# Working Through Edits to a Lasso Peptide Biosynthesis B2 Protein Binder

The target is lasso peptide biosynthesis B2 protein from Halomonadaceae, possibly one domain of it.

Target sequence: MELTMLKTLRRFVRLPWHRKALLLESSLWLALAWVLVRGLPFRFWSRWLGHQAAGEVELDAVDRDSRALEICWSIRALNSRMGEPFTCLMLAMAAQWMMHRRRISSCLVLGTLTEQDAQRRPTFKAHAWVRDAGGVILGHQDEPYVALSSFVRCYPVRERAA

Starting binder sequence: MTFEESLRRLREAYDAGDAAAVAFYVWQLQELIPDGVSEEDLRRAHEIVALFTEALEELIRRRRR

Here is the predicted structure of the unmutated complex.
Amino acid sequence: MELTMLKTLRRFVRLPWHRKALLLESSLWLALAWVLVRGLPFRFWSRWLGHQAAGEVELDAVDRDSRALEICWSIRALNSRMGEPFTCLMLAMAAQWMMHRRRISSCLVLGTLTEQDAQRRPTFKAHAWVRDAGGVILGHQDEPYVALSSFVRCYPVRERAA
Amino acid sequence: MTFEESLRRLREAYDAGDAAAVAFYVWQLQELIPDGVSEEDLRRAHEIVALFTEALEELIRRRRR
């Protein structure tokens, strides 16, 4: 355990400054997400997630921004190092806010999965994921979740020929 | 207690047509299931979620036409 902690600290010190900054930023956004989700009614903070739309919305974007990959890496790395204290919703919120700050188009999706013909044992699950220009970038799942709501932040694609 | 509160809020979100709130409260109910929630409570929650999902899917289909 102690050797693992020392190895982790040495790897952190050797990281490029932009990744160190991403880890610090993601820690602040995840802390905020945790406080909001656990501490305030949904209607007070849901406005900060983006434009609400029914179902899952396709983004009008050309290419995946490589910064989105680094953002999601930082969020997953931090959550994993802390023993996974954050829910998928909190991870998605942090990712959406970090992409918003960089004007990267993104979509936070809330979905459910229900079992309709269970043998008298109804089940349901909920999940949150984030899409960018390249598809799902955070919270990928193979199960057939039904998207109930999306929070969309779209930024103009590069103009070529209007 | 917390389950009943979440179920009430889920019902309120359903009645208001608030898809995001429905999804959030389904999340909260999912976290409570391991606490030994009764089959009847699970059935009530499942019915609300299924009804909302069907209504939303129908609405989306109509708007895409």

The structures and binding outcomes below are all computed predictions; none has been measured.

## I33R

Q: The starting design is the first template. Its Ile33, on helix 2, packs against target Phe124. What happens if it becomes arginine?

A: The mutant ranks about level with the template, which stays unchanged. Arg33 swaps the greasy contact for a side-chain hydrogen bond to the backbone of Phe124. Elsewhere, binder Glu31 loses its salt bridge with target Arg38, while Glu39 gains one with Arg121. A plausible reading is that position 33 tolerates a polar, charged residue because the new bond offsets the lost packing.

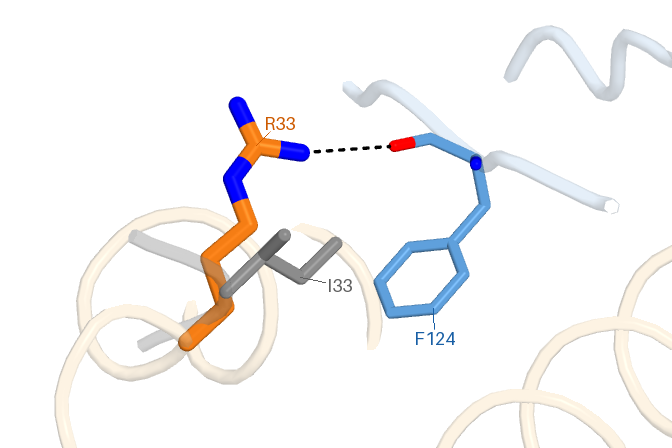
Close-up of I33R, with the old side chain gray, the new one orange and target Phe124 blue. Each close-up shows one of several predicted models, with close polar atoms joined by dashes; only those that persist from model to model count as bonds in the text.

## V26A + I33R

Q: The template is still the starting design. Val26, on helix 2, touches target Thr112, Phe124 and Ala126. What if it shrinks to alanine while Ile33 again becomes arginine?

A: This mutant is a better predicted binder, and both edits carry forward. Ala26 keeps only Phe124, and Arg33 now hardly meets that residue. Since I33R alone changes little, the gain appears to depend on adding V26A. The contact list shrinks here, so it does not explain the gain; less crowding around a smaller side chain is one possibility.

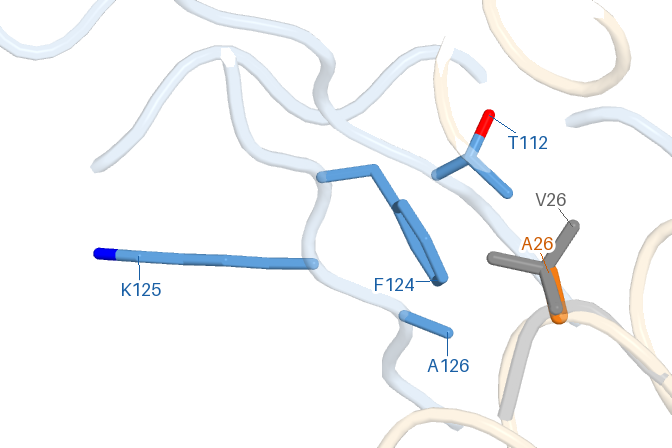
Close-up of V26A, with target Thr112, Phe124, Lys125 and Ala126 drawn.

## A23Y + Q30E + E39F

Q: In the new template, Ala23 sits against target Leu110 and Leu148, Gln30 packs on Lys125 and Ala126 and bonds to the backbone of Ala126, and Glu39 pairs with Arg121. What do tyrosine, glutamate and phenylalanine do in their places?

A: The mutant ranks far worse, and the template stays. None of the three new residues has a reliably predicted placement, so the old contacts cannot be counted on. Tyrosine is much bulkier than alanine and may not fit at 23, but the three edits came together and the blame cannot be divided.

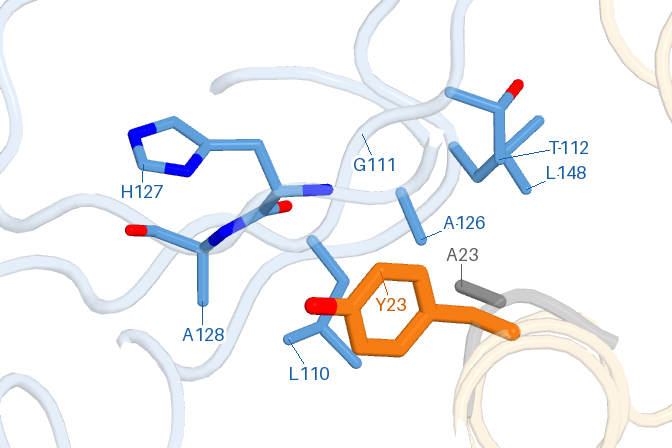
Close-up of A23Y, with target Leu110, Gly111, Thr112, Ala126, His127, Ala128 and Leu148 drawn.

## A19F + A21S + A23Q

Q: Three small helix 2 residues are edited at once. Ala19 packs on target Leu148, Ala21 on Phe42, and Ala23 on Leu110 and Leu148. Can they become phenylalanine, serine and glutamine?

A: No gain here: the mutant is a far poorer predicted binder, and the template is kept. Phe19 loses Leu148 and only grazes Ser149, and Ser21 has little left of Phe42. Gln23 keeps both its contacts and adds hydrogen bonds to Ser149 and to the backbone of Leu110. Those extra bonds evidently do not rescue the set; replacing small residues with larger ones may disturb a close fit.

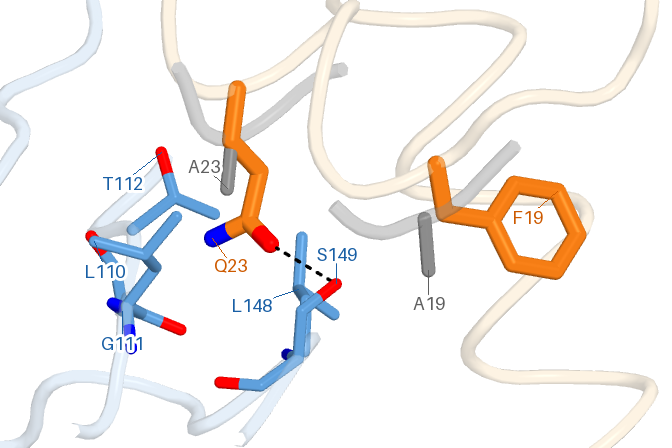
Close-up of A23Q and A19F, with target Leu110, Gly111, Thr112, Leu148 and Ser149 drawn.

## F24Q

Q: Phe24, on helix 2, packs against target Phe42, Trp45 and Leu89. What does glutamine do there?

A: The mutant ranks far lower, and the template does not change. Gln24 has no dependable predicted placement. With only one edit, the loss belongs to this position: a polar side chain probably suits this aromatic and greasy patch badly.

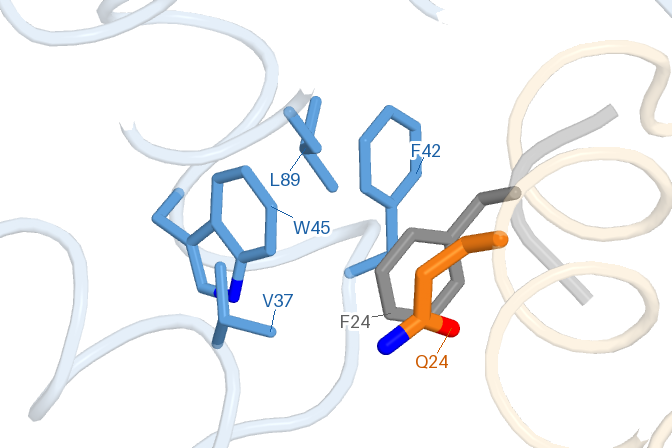
Close-up of F24Q, with target Val37, Phe42, Trp45 and Leu89 drawn.

## V49I

Q: Val49, on helix 3, packs on target Thr112, Thr114 and Phe124. Does the slightly larger isoleucine help?

A: Yes, this mutant ranks better, and Ile49 joins the template. It touches the same three residues, so the likely benefit is fuller greasy packing. The salt bridge from binder Glu39 to target Arg121 disappears, yet the ranking still improves.

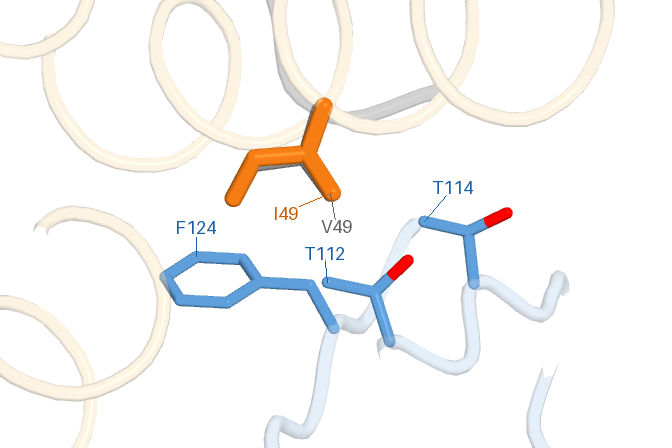
Close-up of V49I, with target Thr112, Thr114 and Phe124 drawn.

## A23Y + T53R

Q: Ala23 is tried as tyrosine again, now with a helix 3 edit. Thr53 hydrogen-bonds to target Thr112 and packs on Val146 and Leu148. What if it becomes arginine?

A: The mutant is a far poorer predicted binder, so the template stands. Tyr23 reaches Leu89, Leu110, Gly111, Ala126 and His127 but gives up Leu148. Arg53 bonds to Thr114 instead and keeps Val146. More contacts do not bring a better ranking; two bulky replacements may strain the fit, though neither is tested alone.

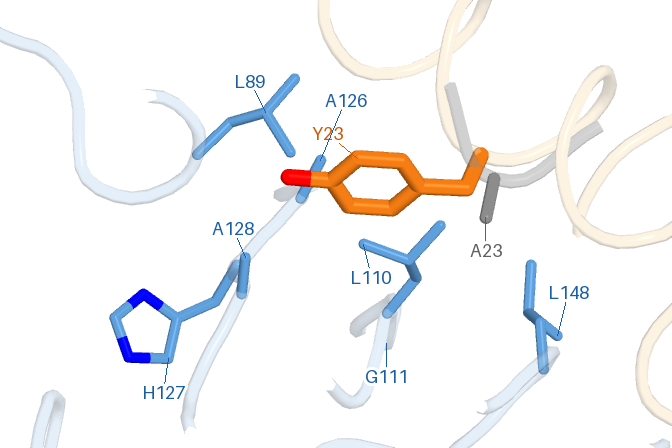
Close-up of A23Y, with target Leu89, Leu110, Gly111, Ala126, His127, Ala128 and Leu148 drawn.

## F24L + I49V

Q: Can leucine, still greasy but not aromatic, replace Phe24 while Ile49 returns to valine?

A: The mutant ranks far worse, and both original residues stay. Leu24 keeps target Phe42 but loses Trp45 and Leu89, while Val49 holds its three contacts. The reverse swap at 49 gave only a plain gain, so much of this large loss probably comes from Leu24, which lacks the ring and fills less space.

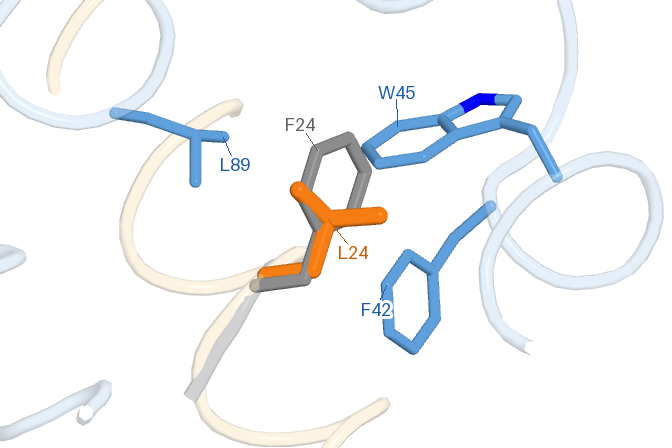
Close-up of F24L, with target Phe42, Trp45 and Leu89 drawn.

## W27L + Q28M + F52V

Q: On helix 2, Trp27 packs on target Val37, Thr87 and Leu89, while Gln28 has no steady contact. On helix 3, Phe52 packs on Leu148. What do leucine, methionine and valine do?

A: This mutant is a better predicted binder, and all three edits carry forward. Leu27 keeps Leu89 and gains Ala126 and His127; Met28 now packs on Val37; Val52 still meets Leu148. Binder Glu31 also regains its salt bridge with Arg38. Greasy Met28 may suit Val37 better than polar glutamine, but the three edits share the credit.

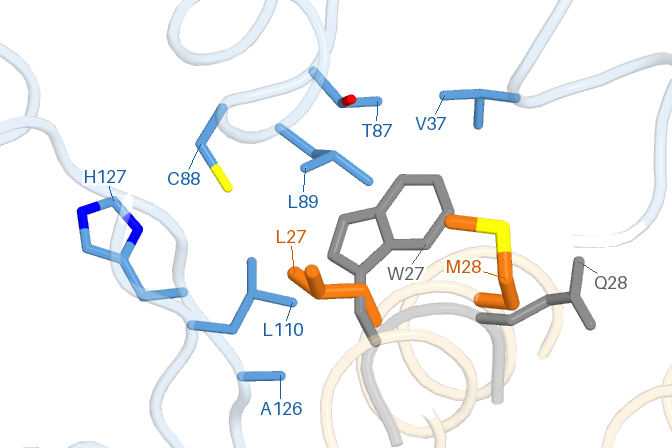
Close-up of W27L and Q28M, with target Val37, Thr87, Cys88, Leu89, Leu110, Ala126 and His127 drawn.

## A23I + E31Y + I49V

Q: What if Ala23 becomes isoleucine, Glu31 becomes tyrosine and Ile49 returns to valine?

A: The mutant ranks far lower, leaving the template as it was. Ile23 keeps Leu110 and Leu148 and adds Thr112. Tyr31 trades the salt bridge with target Arg38 for a hydrogen bond, plus packing on Arg38, Thr87 and Met90. Val49 retains only Phe124. Losing a charge pair could hurt, but the trial cannot separate the edits.

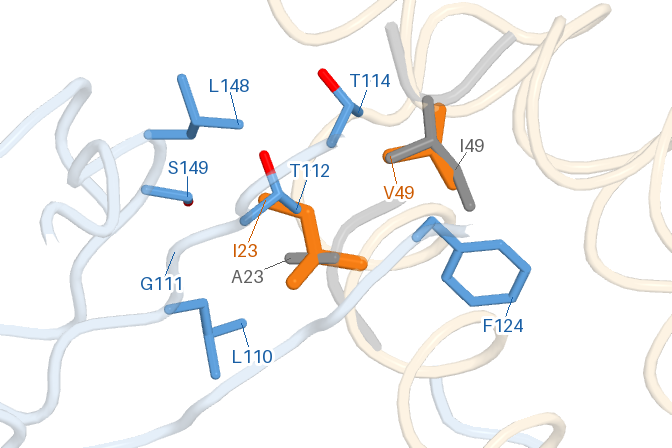
Close-up of A23I and I49V, with target Leu110, Gly111, Thr112, Thr114, Phe124, Leu148 and Ser149 drawn.

## T53A + L56V

Q: Two helix 3 residues are trimmed. Thr53 bonds to target Thr112 and packs on Val146; Leu56 packs on Ala54 and Leu148. Do alanine and valine serve as well?

A: Roughly as well: the mutant ranks level with the template, which is retained. Ala53 loses the hydrogen bond but keeps Val146, and Val56 keeps Leu148 without Ala54. The pair seems tolerated, perhaps because the main greasy contacts survive.

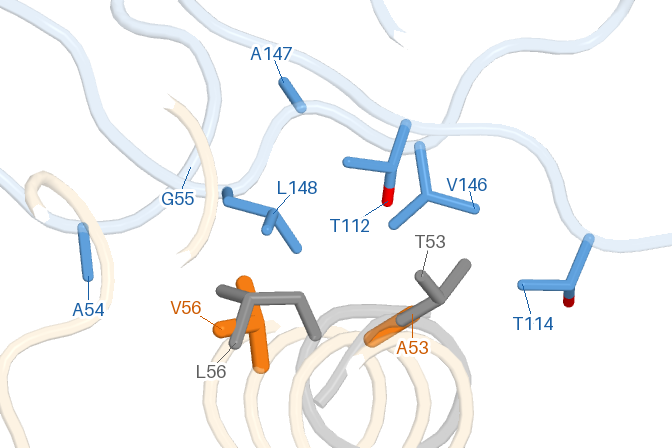
Close-up of L56V and T53A, with target Ala54, Gly55, Thr112, Thr114, Val146, Ala147 and Leu148 drawn.

## A45V + A50R

Q: On helix 3, Ala45 only brushes target Phe124 and Ala50 packs on Thr114. How do valine and arginine fare?

A: The mutant ranks worse, so neither edit is kept. Val45 packs more firmly on Phe124, but Arg50 makes little contact with Thr114, and binder His46 loses its hydrogen bond to the backbone of Thr123. Long, charged Arg50 may fit poorly, though this pair does not show which edit matters.

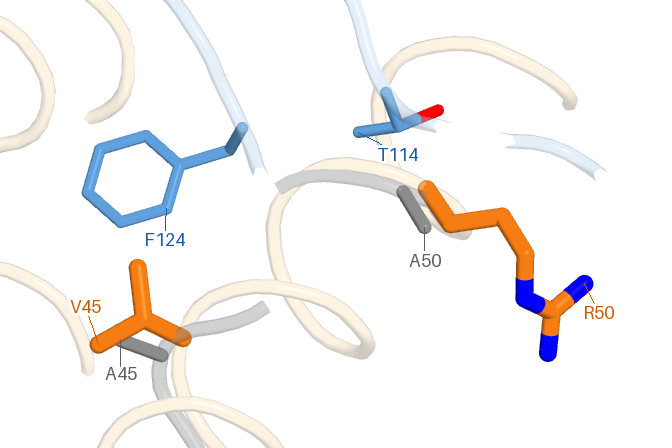
Close-up of A50R and A45V, with target Thr114 and Phe124 drawn.

## I49F

Q: If isoleucine outranks valine at 49, does phenylalanine do better still?

A: It does not: the mutant is a far poorer predicted binder, and Ile49 remains. Phe49 keeps target Phe124 but loses Thr112 and Thr114, and binder His46 loses its bond to Thr123. The large ring is probably too big for this site.

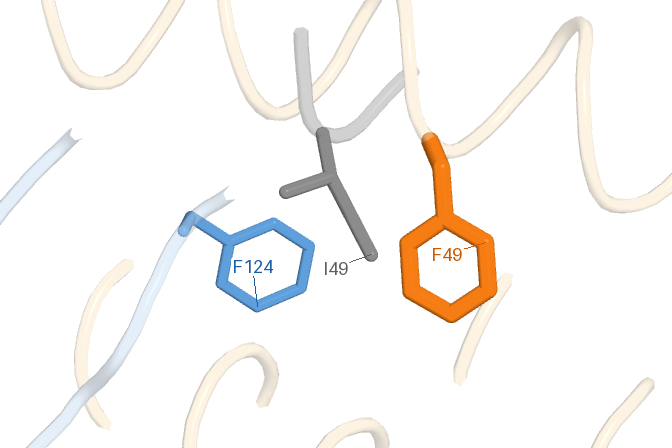
Close-up of I49F, with the old binder laid onto the new pose and target Phe124 drawn.

## E57Q

Q: Glu57, on helix 3, packs on target Val146. Does its negative charge matter?

A: Apparently little: the mutant ranks about the same, and the template is unchanged. Gln57, similar in size but uncharged, packs on Val146 too.

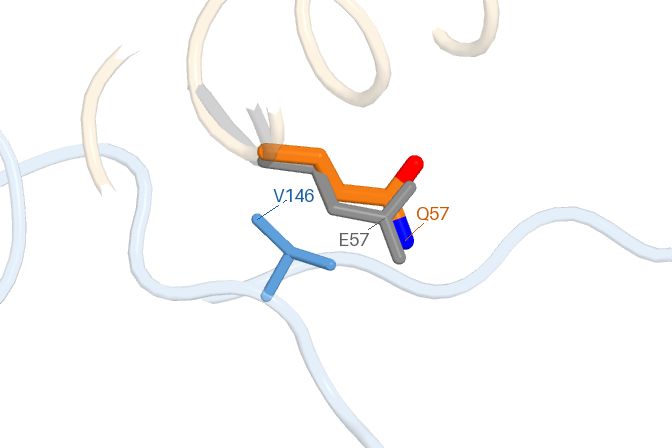
Close-up of E57Q, with target Val146 drawn.

## T53A + E57Q

Q: What happens when E57Q is joined by T53A?

A: The mutant ranks worse, and the template stays. Both new residues keep target Val146, but Ala53 cannot make the side-chain bond to Thr112. Binder His46 and Arg63 also lose their bonds to the backbones of Thr123 and Ala54. Fewer polar links may explain the drop, yet T53A was tolerated beside L56V, so the effect seems to depend on the combination.

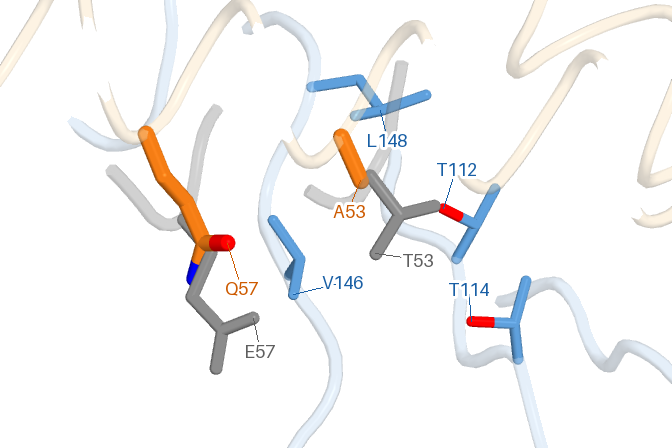
Close-up of T53A and E57Q, with target Thr112, Thr114, Val146 and Leu148 drawn.

## A45V

Q: Is valine at 45 acceptable without the arginine at 50?

A: No, the mutant still ranks worse, and Ala45 is kept. Val45 gains packing on target Phe124, while binder Ala50 loses Thr114. This edit alone is therefore enough to lower the ranking, and a small shift in helix 3 might be why.

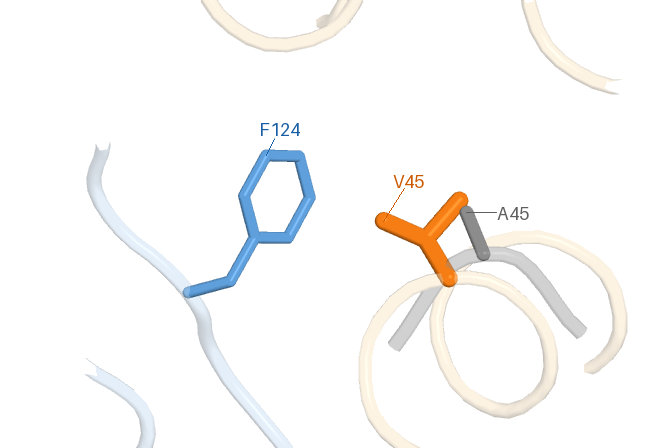
Close-up of A45V, with target Phe124 drawn.

## The final design

The overall best is the template formed by W27L + Q28M + F52V, which also carries V26A, I33R and V49I. It ranks far better than the starting design, and its interface is predicted with confidence.

Final binder sequence: MTFEESLRRLREAYDAGDAAAVAFYALMLQELRPDGVSEEDLRRAHEIIALVTEALEELIRRRRR

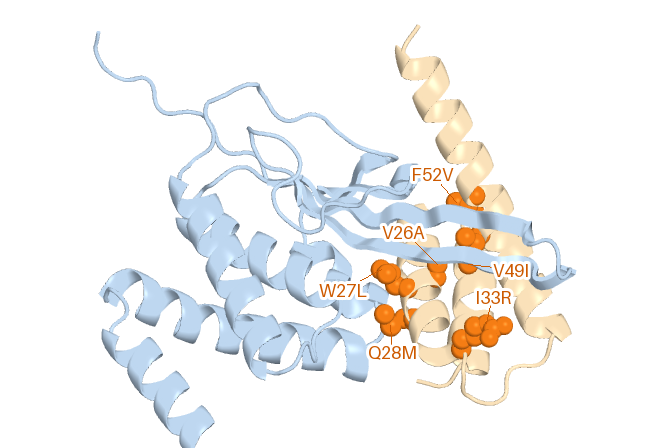
The whole final complex, target pale blue and binder pale orange, with side chains that differ from the start as orange spheres.

## What this target wants from a binder

The predictions favor a greasy helix 2 and helix 3 surface with carefully limited bulk. The clearest need is phenylalanine at 24, against target Phe42, Trp45 and Leu89: glutamine fails alone, and leucine fails alongside I49V. Position 49 favors isoleucine, facing Thr112, Thr114 and Phe124; valine is smaller and ranks lower, while phenylalanine does far worse.

Keep 45 as alanine. Alanine is also the safer choice at 23, beside Leu110 and Leu148, since every set containing tyrosine, glutamine or isoleucine there ranks far worse, though none was tried alone. Alanine at 26 looks helpful with Arg33. Leu27, Met28 and Val52 are favored as a group, with their separate shares unknown.

Among polar contacts, Glu31 facing Arg38, Gln30 at Ala126 and His46 at Thr123 are reasonable to keep, but none has been tested by itself. Positions 53, 56 and 57 leave some room for change, although T53A with E57Q is unfavorable. Above all, avoid judging an edit by its number of contacts: bulkier side chains here often touch more of the target and still rank worse.